Scientist: What surface does this antibody Fv cover on its target, a thioredoxin fold domain-containing protein from Chitinophagaceae?

The target: MAAAKILKKPLMLDFTGINCVNCREFESKIWVNGEVMKRMKNDFVVASLFCDYDDEELPDTEKFYSDLLGAKVETVGDKNEHFQQKLIRASGQPNYVFINTDEKLLAPQGYGYDATKGPQDFIDNLEKVKAAFLK

The starting antibody: VH: EVQLVQSGAEVKKPGSSVKVSCKASGYTFTRFAMHWVRQAPGQGLEWIGYINPSKGTTKYAQKFQGRVTLTSDKSTSTAYMELSSLRSEDTAVYYCARITPGGIPLDVWGQGTTVTVSS VL: DIQMTQSPSSLSASVGDRVTITCRASEHSATLFSWYQQKPGKVPKLLIYNLFSLLEGVPSRFSGSGSGTDFTLTISSLQPEDVATYYCQHIYGTSRTFGQGTRLEIK

Predicted complex (target, then binder):
Amino acid sequence: MAAAKILKKPLMLDFTGINCVNCREFESKIWVNGEVMKRMKNDFVVASLFCDYDDEELPDTEKFYSDLLGAKVETVGDKNEHFQQKLIRASGQPNYVFINTDEKLLAPQGYGYDATKGPQDFIDNLEKVKAAFLK
Amino acid sequence: EVQLVQSGAEVKKPGSSVKVSCKASGYTFTRFAMHWVRQAPGQGLEWIGYINPSKGTTKYAQKFQGRVTLTSDKSTSTAYMELSSLRSEDTAVYYCARITPGGIPLDVWGQGTTVTVSS
Amino acid sequence: DIQMTQSPSSLSASVGDRVTITCRASEHSATLFSWYQQKPGKVPKLLIYNLFSLLEGVPSRFSGSGSGTDFTLTISSLQPEDVATYYCQHIYGTSRTFGQGTRLEIK
């Protein structure tokens, strides 16, 4: 968050998982493209949020019951999963969510895994988000 | 300041056991999993296993299954690794290492404990 | 457990050279990779996590890439202080498996 405000760049929230096969597949097909990687590195602040990361507990003061998840949020993974639901009301990873420096959505829905889409589809989405950020 | 301080060097005979301690400070011990890694002289790094101090859950690399026991003591913020049925091949430096906050790789390492197994 | 094969096992290069070290996992899986540097007599130090992410303070000449079962660490312009052994680490859930290491030396 702080880096995004200082650099005046949109955030790309990469909701992902340690044990997420589709996440690795997306990365191997899409992220390896030079034009995708160039845009991700230069035009966005990217944060990977692992939704199955349960080896780190939240402080007791940050633990709570999530109506969105229908479960208690106790770990960093739970917090990330709750955040994904809060932003786009969708479960499942990978999911790329784009927000501005005020944490407002730059696209109404997340960009999820779709085996029929390729690098250019993702590039088009990134350019659309960049245009929305400048408005 | 986050620190992991390990117990001193050990010299052991084949067939015996060793128990290495790793005292954590500068962070909330029960919030982060602790991993153990060893390195034989002139060799690479070898993952041994992990413990979650909050839940007491453990996982061991297949090579060490049955010979290693990882424990922790919440009241002293100390993790322990016990390796039994020692052989000369177990001669190595043993490290404890903590996971990265909000991340997954190991970012803080203990200074290492040299265990020498010889007759 | 997944086996990690790191190549080359040792490498000698000149200052300014582009250096590439590779790791191959025995199976395709939902696996994350990290890279560690260990200088002689020191504890291992994390360089790159989650394939591409440089740890704060790591020089930009280091980069990671790869997918599936094949992963690489690249040093774009080798410097004298990069003399070390480099380890890849596969991460699956809480389990970690290291490659056998690549010893990097300056000619």

Colleague: It covers the target's acidic loop, Asp52 to Glu57, a hydrophobic patch of Ile18, Phe50 and Tyr53, and a helical flank bearing Trp31 and Met37. Numbering is sequential along each chain, not by an antibody scheme. All structures and binding changes here are computed predictions, not measurements.

Scientist: Does light-chain T31S+L32K raise binding?

Colleague: No, it lowers predicted binding. Light-chain Leu32 rests against the target's Ile18 and Phe50, while light-chain Thr31 grazes target Arg24. The variant cannot be placed reliably; lysine may suit that greasy patch poorly, but neither mutation is isolated.

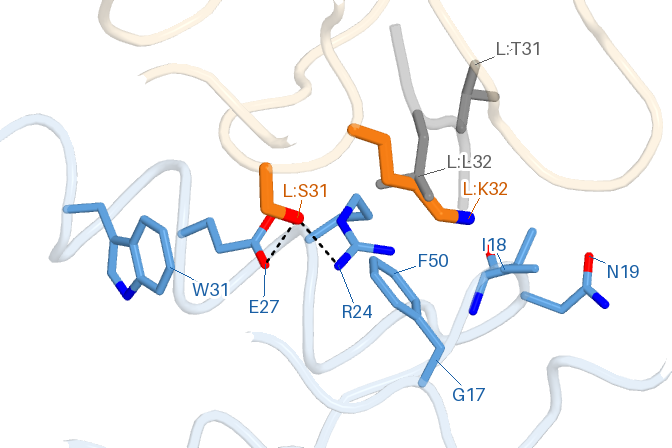
Light-chain T31S+L32K, with old side chains gray, new ones orange, and target residues including Ile18, Arg24 and Phe50 blue. Here and below, any dashes link polar atoms that lie close in one sampled model; the text counts only contacts that most of the models share.

Scientist: I'm considering ordering light-chain F52W. Does it bind better or worse?

Colleague: Neither; the prediction is about the same. Both rings lie against target Trp31 and Met37, and the larger tryptophan also reaches Val46 without evident benefit.

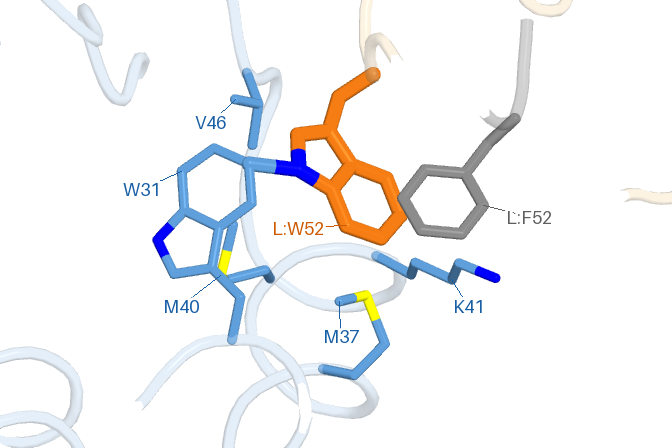
Light-chain F52W near target Trp31, Met37 and Val46, with the old binder overlaid on the new pose.

Scientist: Does light-chain A30Y+Y92T make the antibody stickier?

Colleague: No, it is modelled as about equally sticky. The new tyrosine meets target Val21, threonine loses a faint contact with target Ile18, and light-chain Arg96 gains a salt bridge to target Asp55. Added contacts need not bring improvement.

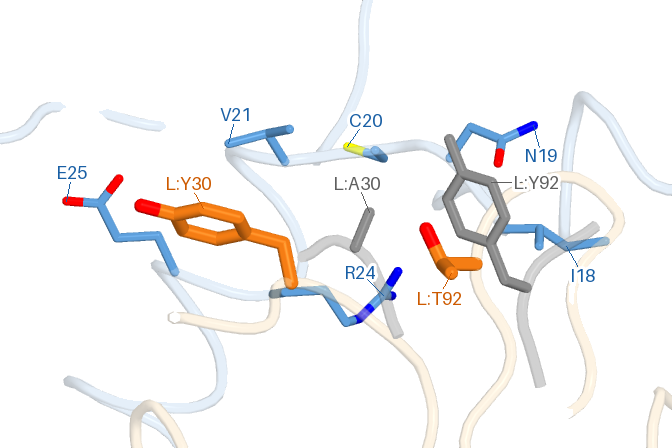
Light-chain A30Y+Y92T near target Ile18, Asn19 and Val21.

Scientist: If the starting design acquires heavy-chain G102I, which way does binding move?

Colleague: Downward, the prediction says. The glycine's backbone hydrogen-bonds to target Glu56. The variant's placement is uncertain, but a branched side chain may disturb the loop shape behind that bond.

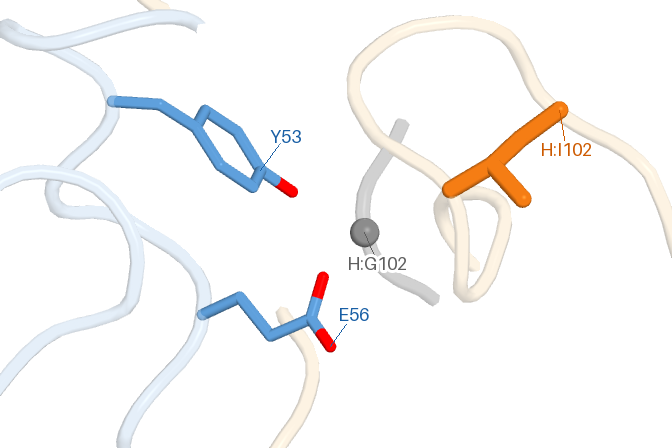
Heavy-chain G102I near target Tyr53 and Glu56.

Scientist: What does heavy-chain R31M + light-chain S29K do to affinity?

Colleague: It sharply lowers predicted affinity. The arginine forms a salt bridge with target Glu56, hydrogen-bonds to Glu57's backbone and leans on Pro59; the serine only brushes target Arg24. No dependable structure emerges, though losing positive charge beside the acidic loop is a plausible cause.

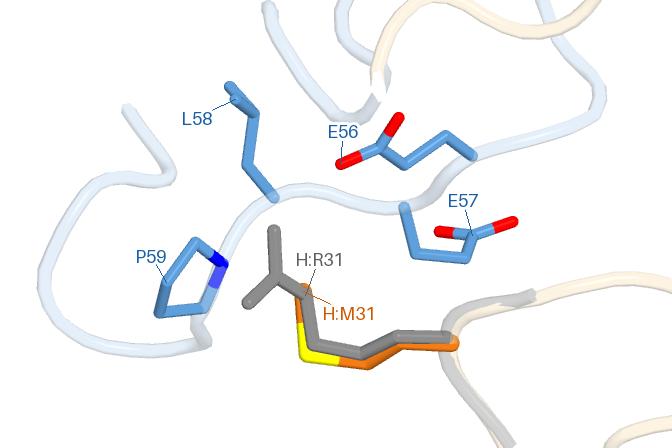
Heavy-chain R31M near target Glu56, Glu57 and Pro59, with the variant overlaid on the earlier pose.

Scientist: Say whether heavy-chain G102P + light-chain A30L raises binding.

Colleague: It doesn't; computed binding falls, and the new contacts are unclear. The alanine hardly meets target Arg24, whereas the glycine bonds to target Glu56. Proline restricts the backbone and lacks an amide hydrogen, so it may be responsible.

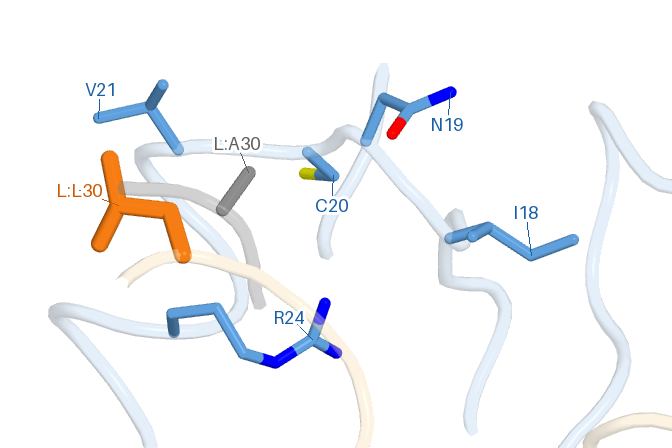
Light-chain A30L near target Val21 and Arg24.

Scientist: Before I order light-chain L32D+Y92R, is it better or worse?

Colleague: Neither, by prediction. Aspartate gives up most of leucine's packing against target Ile18 and Phe50. Arginine, replacing a loosely engaged tyrosine, contacts the target's Phe50 and pairs with Glu27, though beside its like-charged Arg24. Gains and losses may cancel.

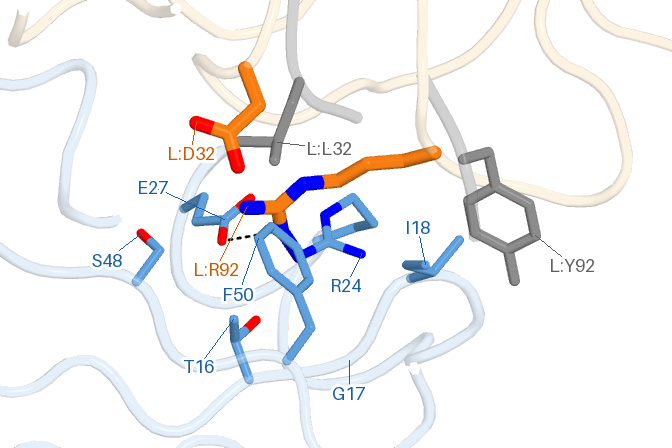
Light-chain L32D+Y92R near target Arg24, Glu27 and Phe50, with the old binder overlaid on the new pose.

Scientist: Is heavy-chain S54R + light-chain T94R stickier?

Colleague: Yes, it is predicted to be stickier and becomes the best design so far. Both old residues merely skim the acidic loop. Light-chain Arg94 forms salt bridges with target Asp54 and Asp55, bonds to Asp52's backbone and touches Ile18. Heavy-chain Arg54 takes over heavy-chain Lys55's salt bridge to target Glu57, despite target Lys63 nearby. Complementary charge probably helps, though the mutations' shares are unknown.

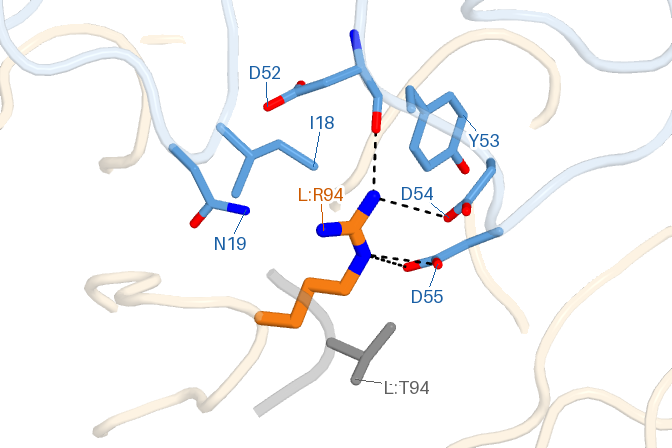
Light-chain T94R near target Asp52, Asp54 and Asp55.

Scientist: Suppose that design acquires heavy-chain R31H+P101D. Where does binding go?

Colleague: Steeply downward in the model, with no trustworthy placement. Mostly neutral histidine is unlikely to preserve arginine's salt bridge to target Glu56, and aspartate may repel that same glutamate, which the proline grazes.

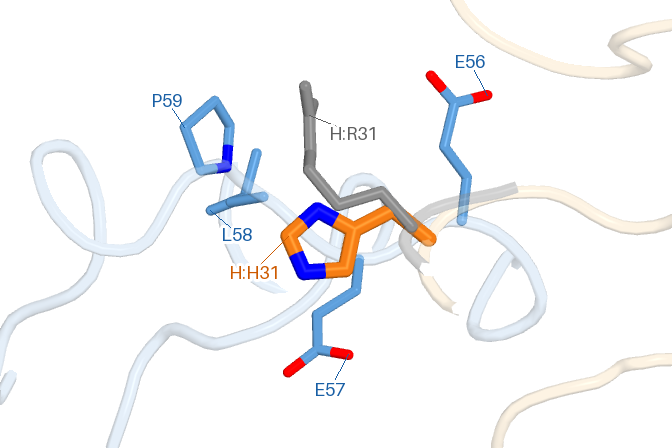
Heavy-chain R31H near target Glu56, Glu57 and Pro59.

Scientist: How does heavy-chain P101G + light-chain S53R affect affinity?

Colleague: Predicted affinity drops greatly. The proline and serine only skim target Glu56 and Val46, respectively, and the variant's structure is uncertain, so the contacts don't explain it.

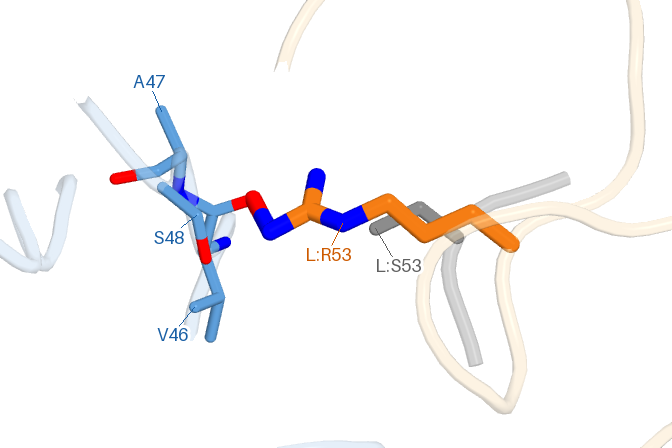
Light-chain S53R near target Val46, Ala47 and Ser48.

Scientist: Does heavy-chain R54T+I104Y raise binding?

Colleague: No, modelled binding declines. Tyrosine keeps isoleucine's contacts with target Ile18, Phe50 and Tyr53. Threonine loses the salt bridge to target Glu57, but heavy-chain Lys55 regains it, leaving the cause unclear.

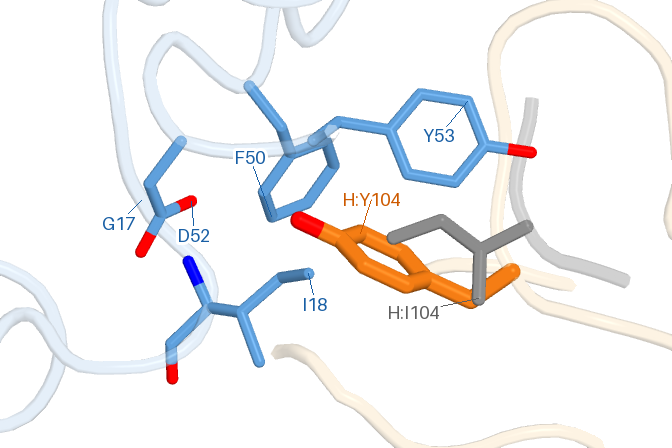
Heavy-chain I104Y near target Ile18, Phe50 and Tyr53.

Scientist: If I order heavy-chain R31N+K55I, should I expect better or worse binding?

Colleague: Far worse, as computed, and without a reliable structure. The lysine now only brushes target Asp54 and Glu57. The likelier problem is that short, neutral asparagine cannot reproduce arginine's hold on the target from Glu56 to Pro59.

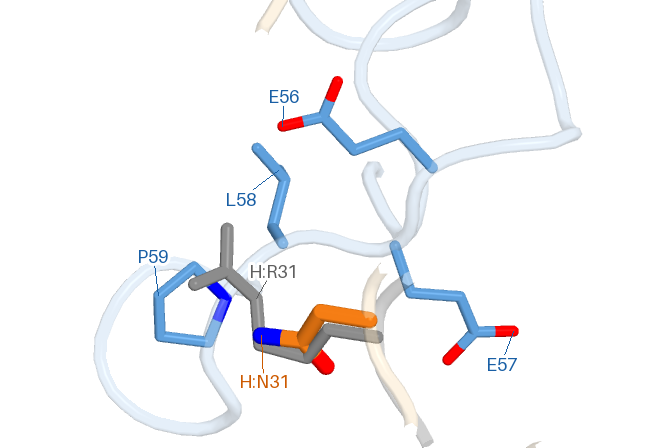
Heavy-chain R31N near target Glu56, Glu57, Leu58 and Pro59.

Scientist: Does heavy-chain I99T+T100L make it stickier?

Colleague: Yes, much stickier in the prediction, so both mutations are kept. Threonine retreats from isoleucine's packing against target Tyr53 and Asp55, while leucine, like its predecessor, grazes target Glu56. Light-chain Leu51 and Arg94 gain packing with target Trp31 and Asp55, respectively, and heavy-chain Ala33 loses a backbone bond to that aspartate. The interface may resettle, but these contacts don't explain so large a gain.

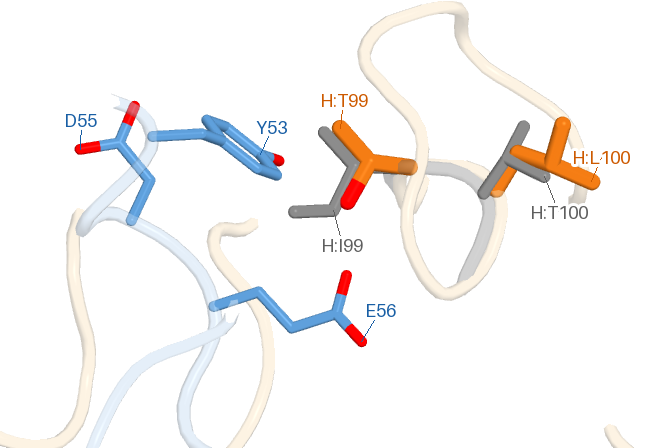
Heavy-chain I99T+T100L near target Tyr53, Asp55 and Glu56.

Scientist: If the best design so far acquires heavy-chain T99M+P101R, which way does binding move?

Colleague: Far downward, the model suggests. The threonine and proline lightly touch target Tyr53 and Glu56, respectively. The new contacts are unresolved; longer side chains might crowd the loop despite arginine's complementary charge.

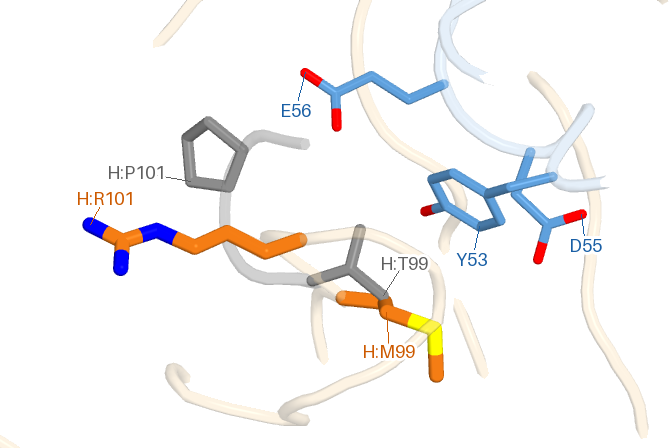
Heavy-chain T99M+P101R near target Tyr53, Asp55 and Glu56.

Scientist: What does heavy-chain P101T alone do to affinity?

Colleague: Nothing meaningful; predicted affinity holds steady, and proline stays. Threonine keeps the slight contact with target Glu56, while light-chain Thr31 loses a backbone bond to target Glu27. Proline's ring therefore seems dispensable.

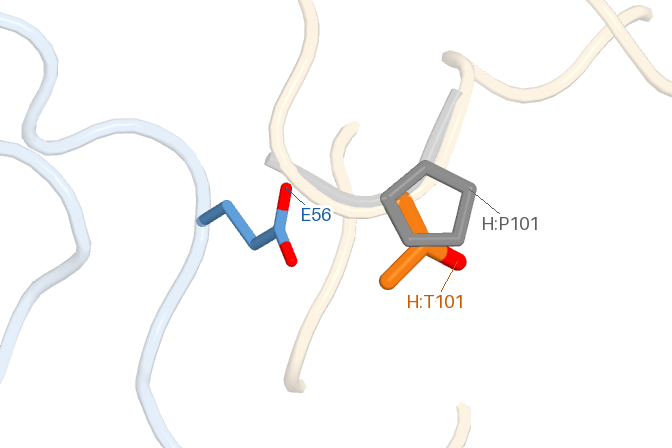
Heavy-chain P101T near target Glu56.

Scientist: Say whether heavy-chain G103Q raises binding.

Colleague: It does in the prediction, and it is kept. Glutamine preserves glycine's backbone hydrogen bond to target Tyr53, and its side chain bonds to the backbone of target Ser48, which probably explains the gain.

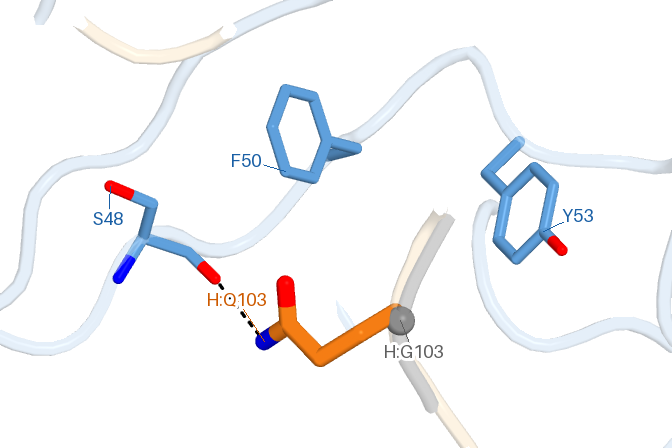
Heavy-chain G103Q near target Ser48, Phe50 and Tyr53.

Scientist: Which design is best overall?

Colleague: The one carrying heavy-chain S54R+I99T+T100L+G103Q and light-chain T94R. It is predicted to bind far better than the start, with a confidently modelled interface.

Its sequence: VH: EVQLVQSGAEVKKPGSSVKVSCKASGYTFTRFAMHWVRQAPGQGLEWIGYINPRKGTTKYAQKFQGRVTLTSDKSTSTAYMELSSLRSEDTAVYYCARTLPGQIPLDVWGQGTTVTVSS VL: DIQMTQSPSSLSASVGDRVTITCRASEHSATLFSWYQQKPGKVPKLLIYNLFSLLEGVPSRFSGSGSGTDFTLTISSLQPEDVATYYCQHIYGRSRTFGQGTRLEIK

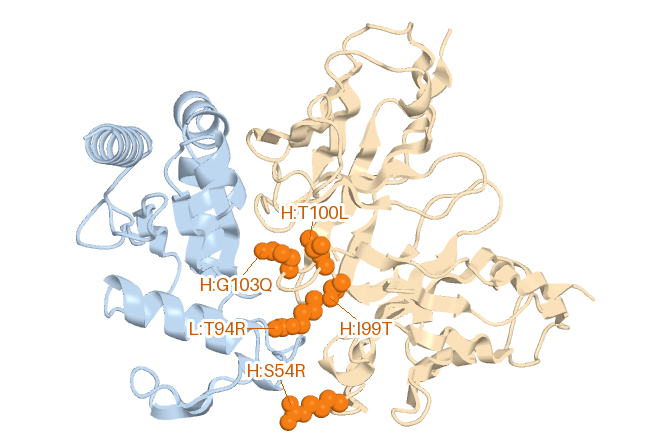
The final complex, with the target pale blue, the binder pale orange, and side chains that differ from the start as orange spheres.

Scientist: So what does this target want from a binder?

Colleague: The predictions favor arginines facing the acidic loop at heavy-chain 31 and 54 and light-chain 94. In the heavy chain's third binding loop, they favor Thr99 paired with Leu100, glycine at 102 and a hydrogen-bonding glutamine at 103. Hydrophobic heavy-chain Ile104 and light-chain Leu32 cover target Phe50, while an aromatic at light-chain 52 covers target Met37.

They argue against replacing heavy-chain Gly102 or Arg31, although the arginine's evidence comes only from paired mutations. They also discourage adding positive charge indiscriminately: pairs placing it at light-chain 29, 32 or 53, or heavy-chain 101, all lower predicted binding.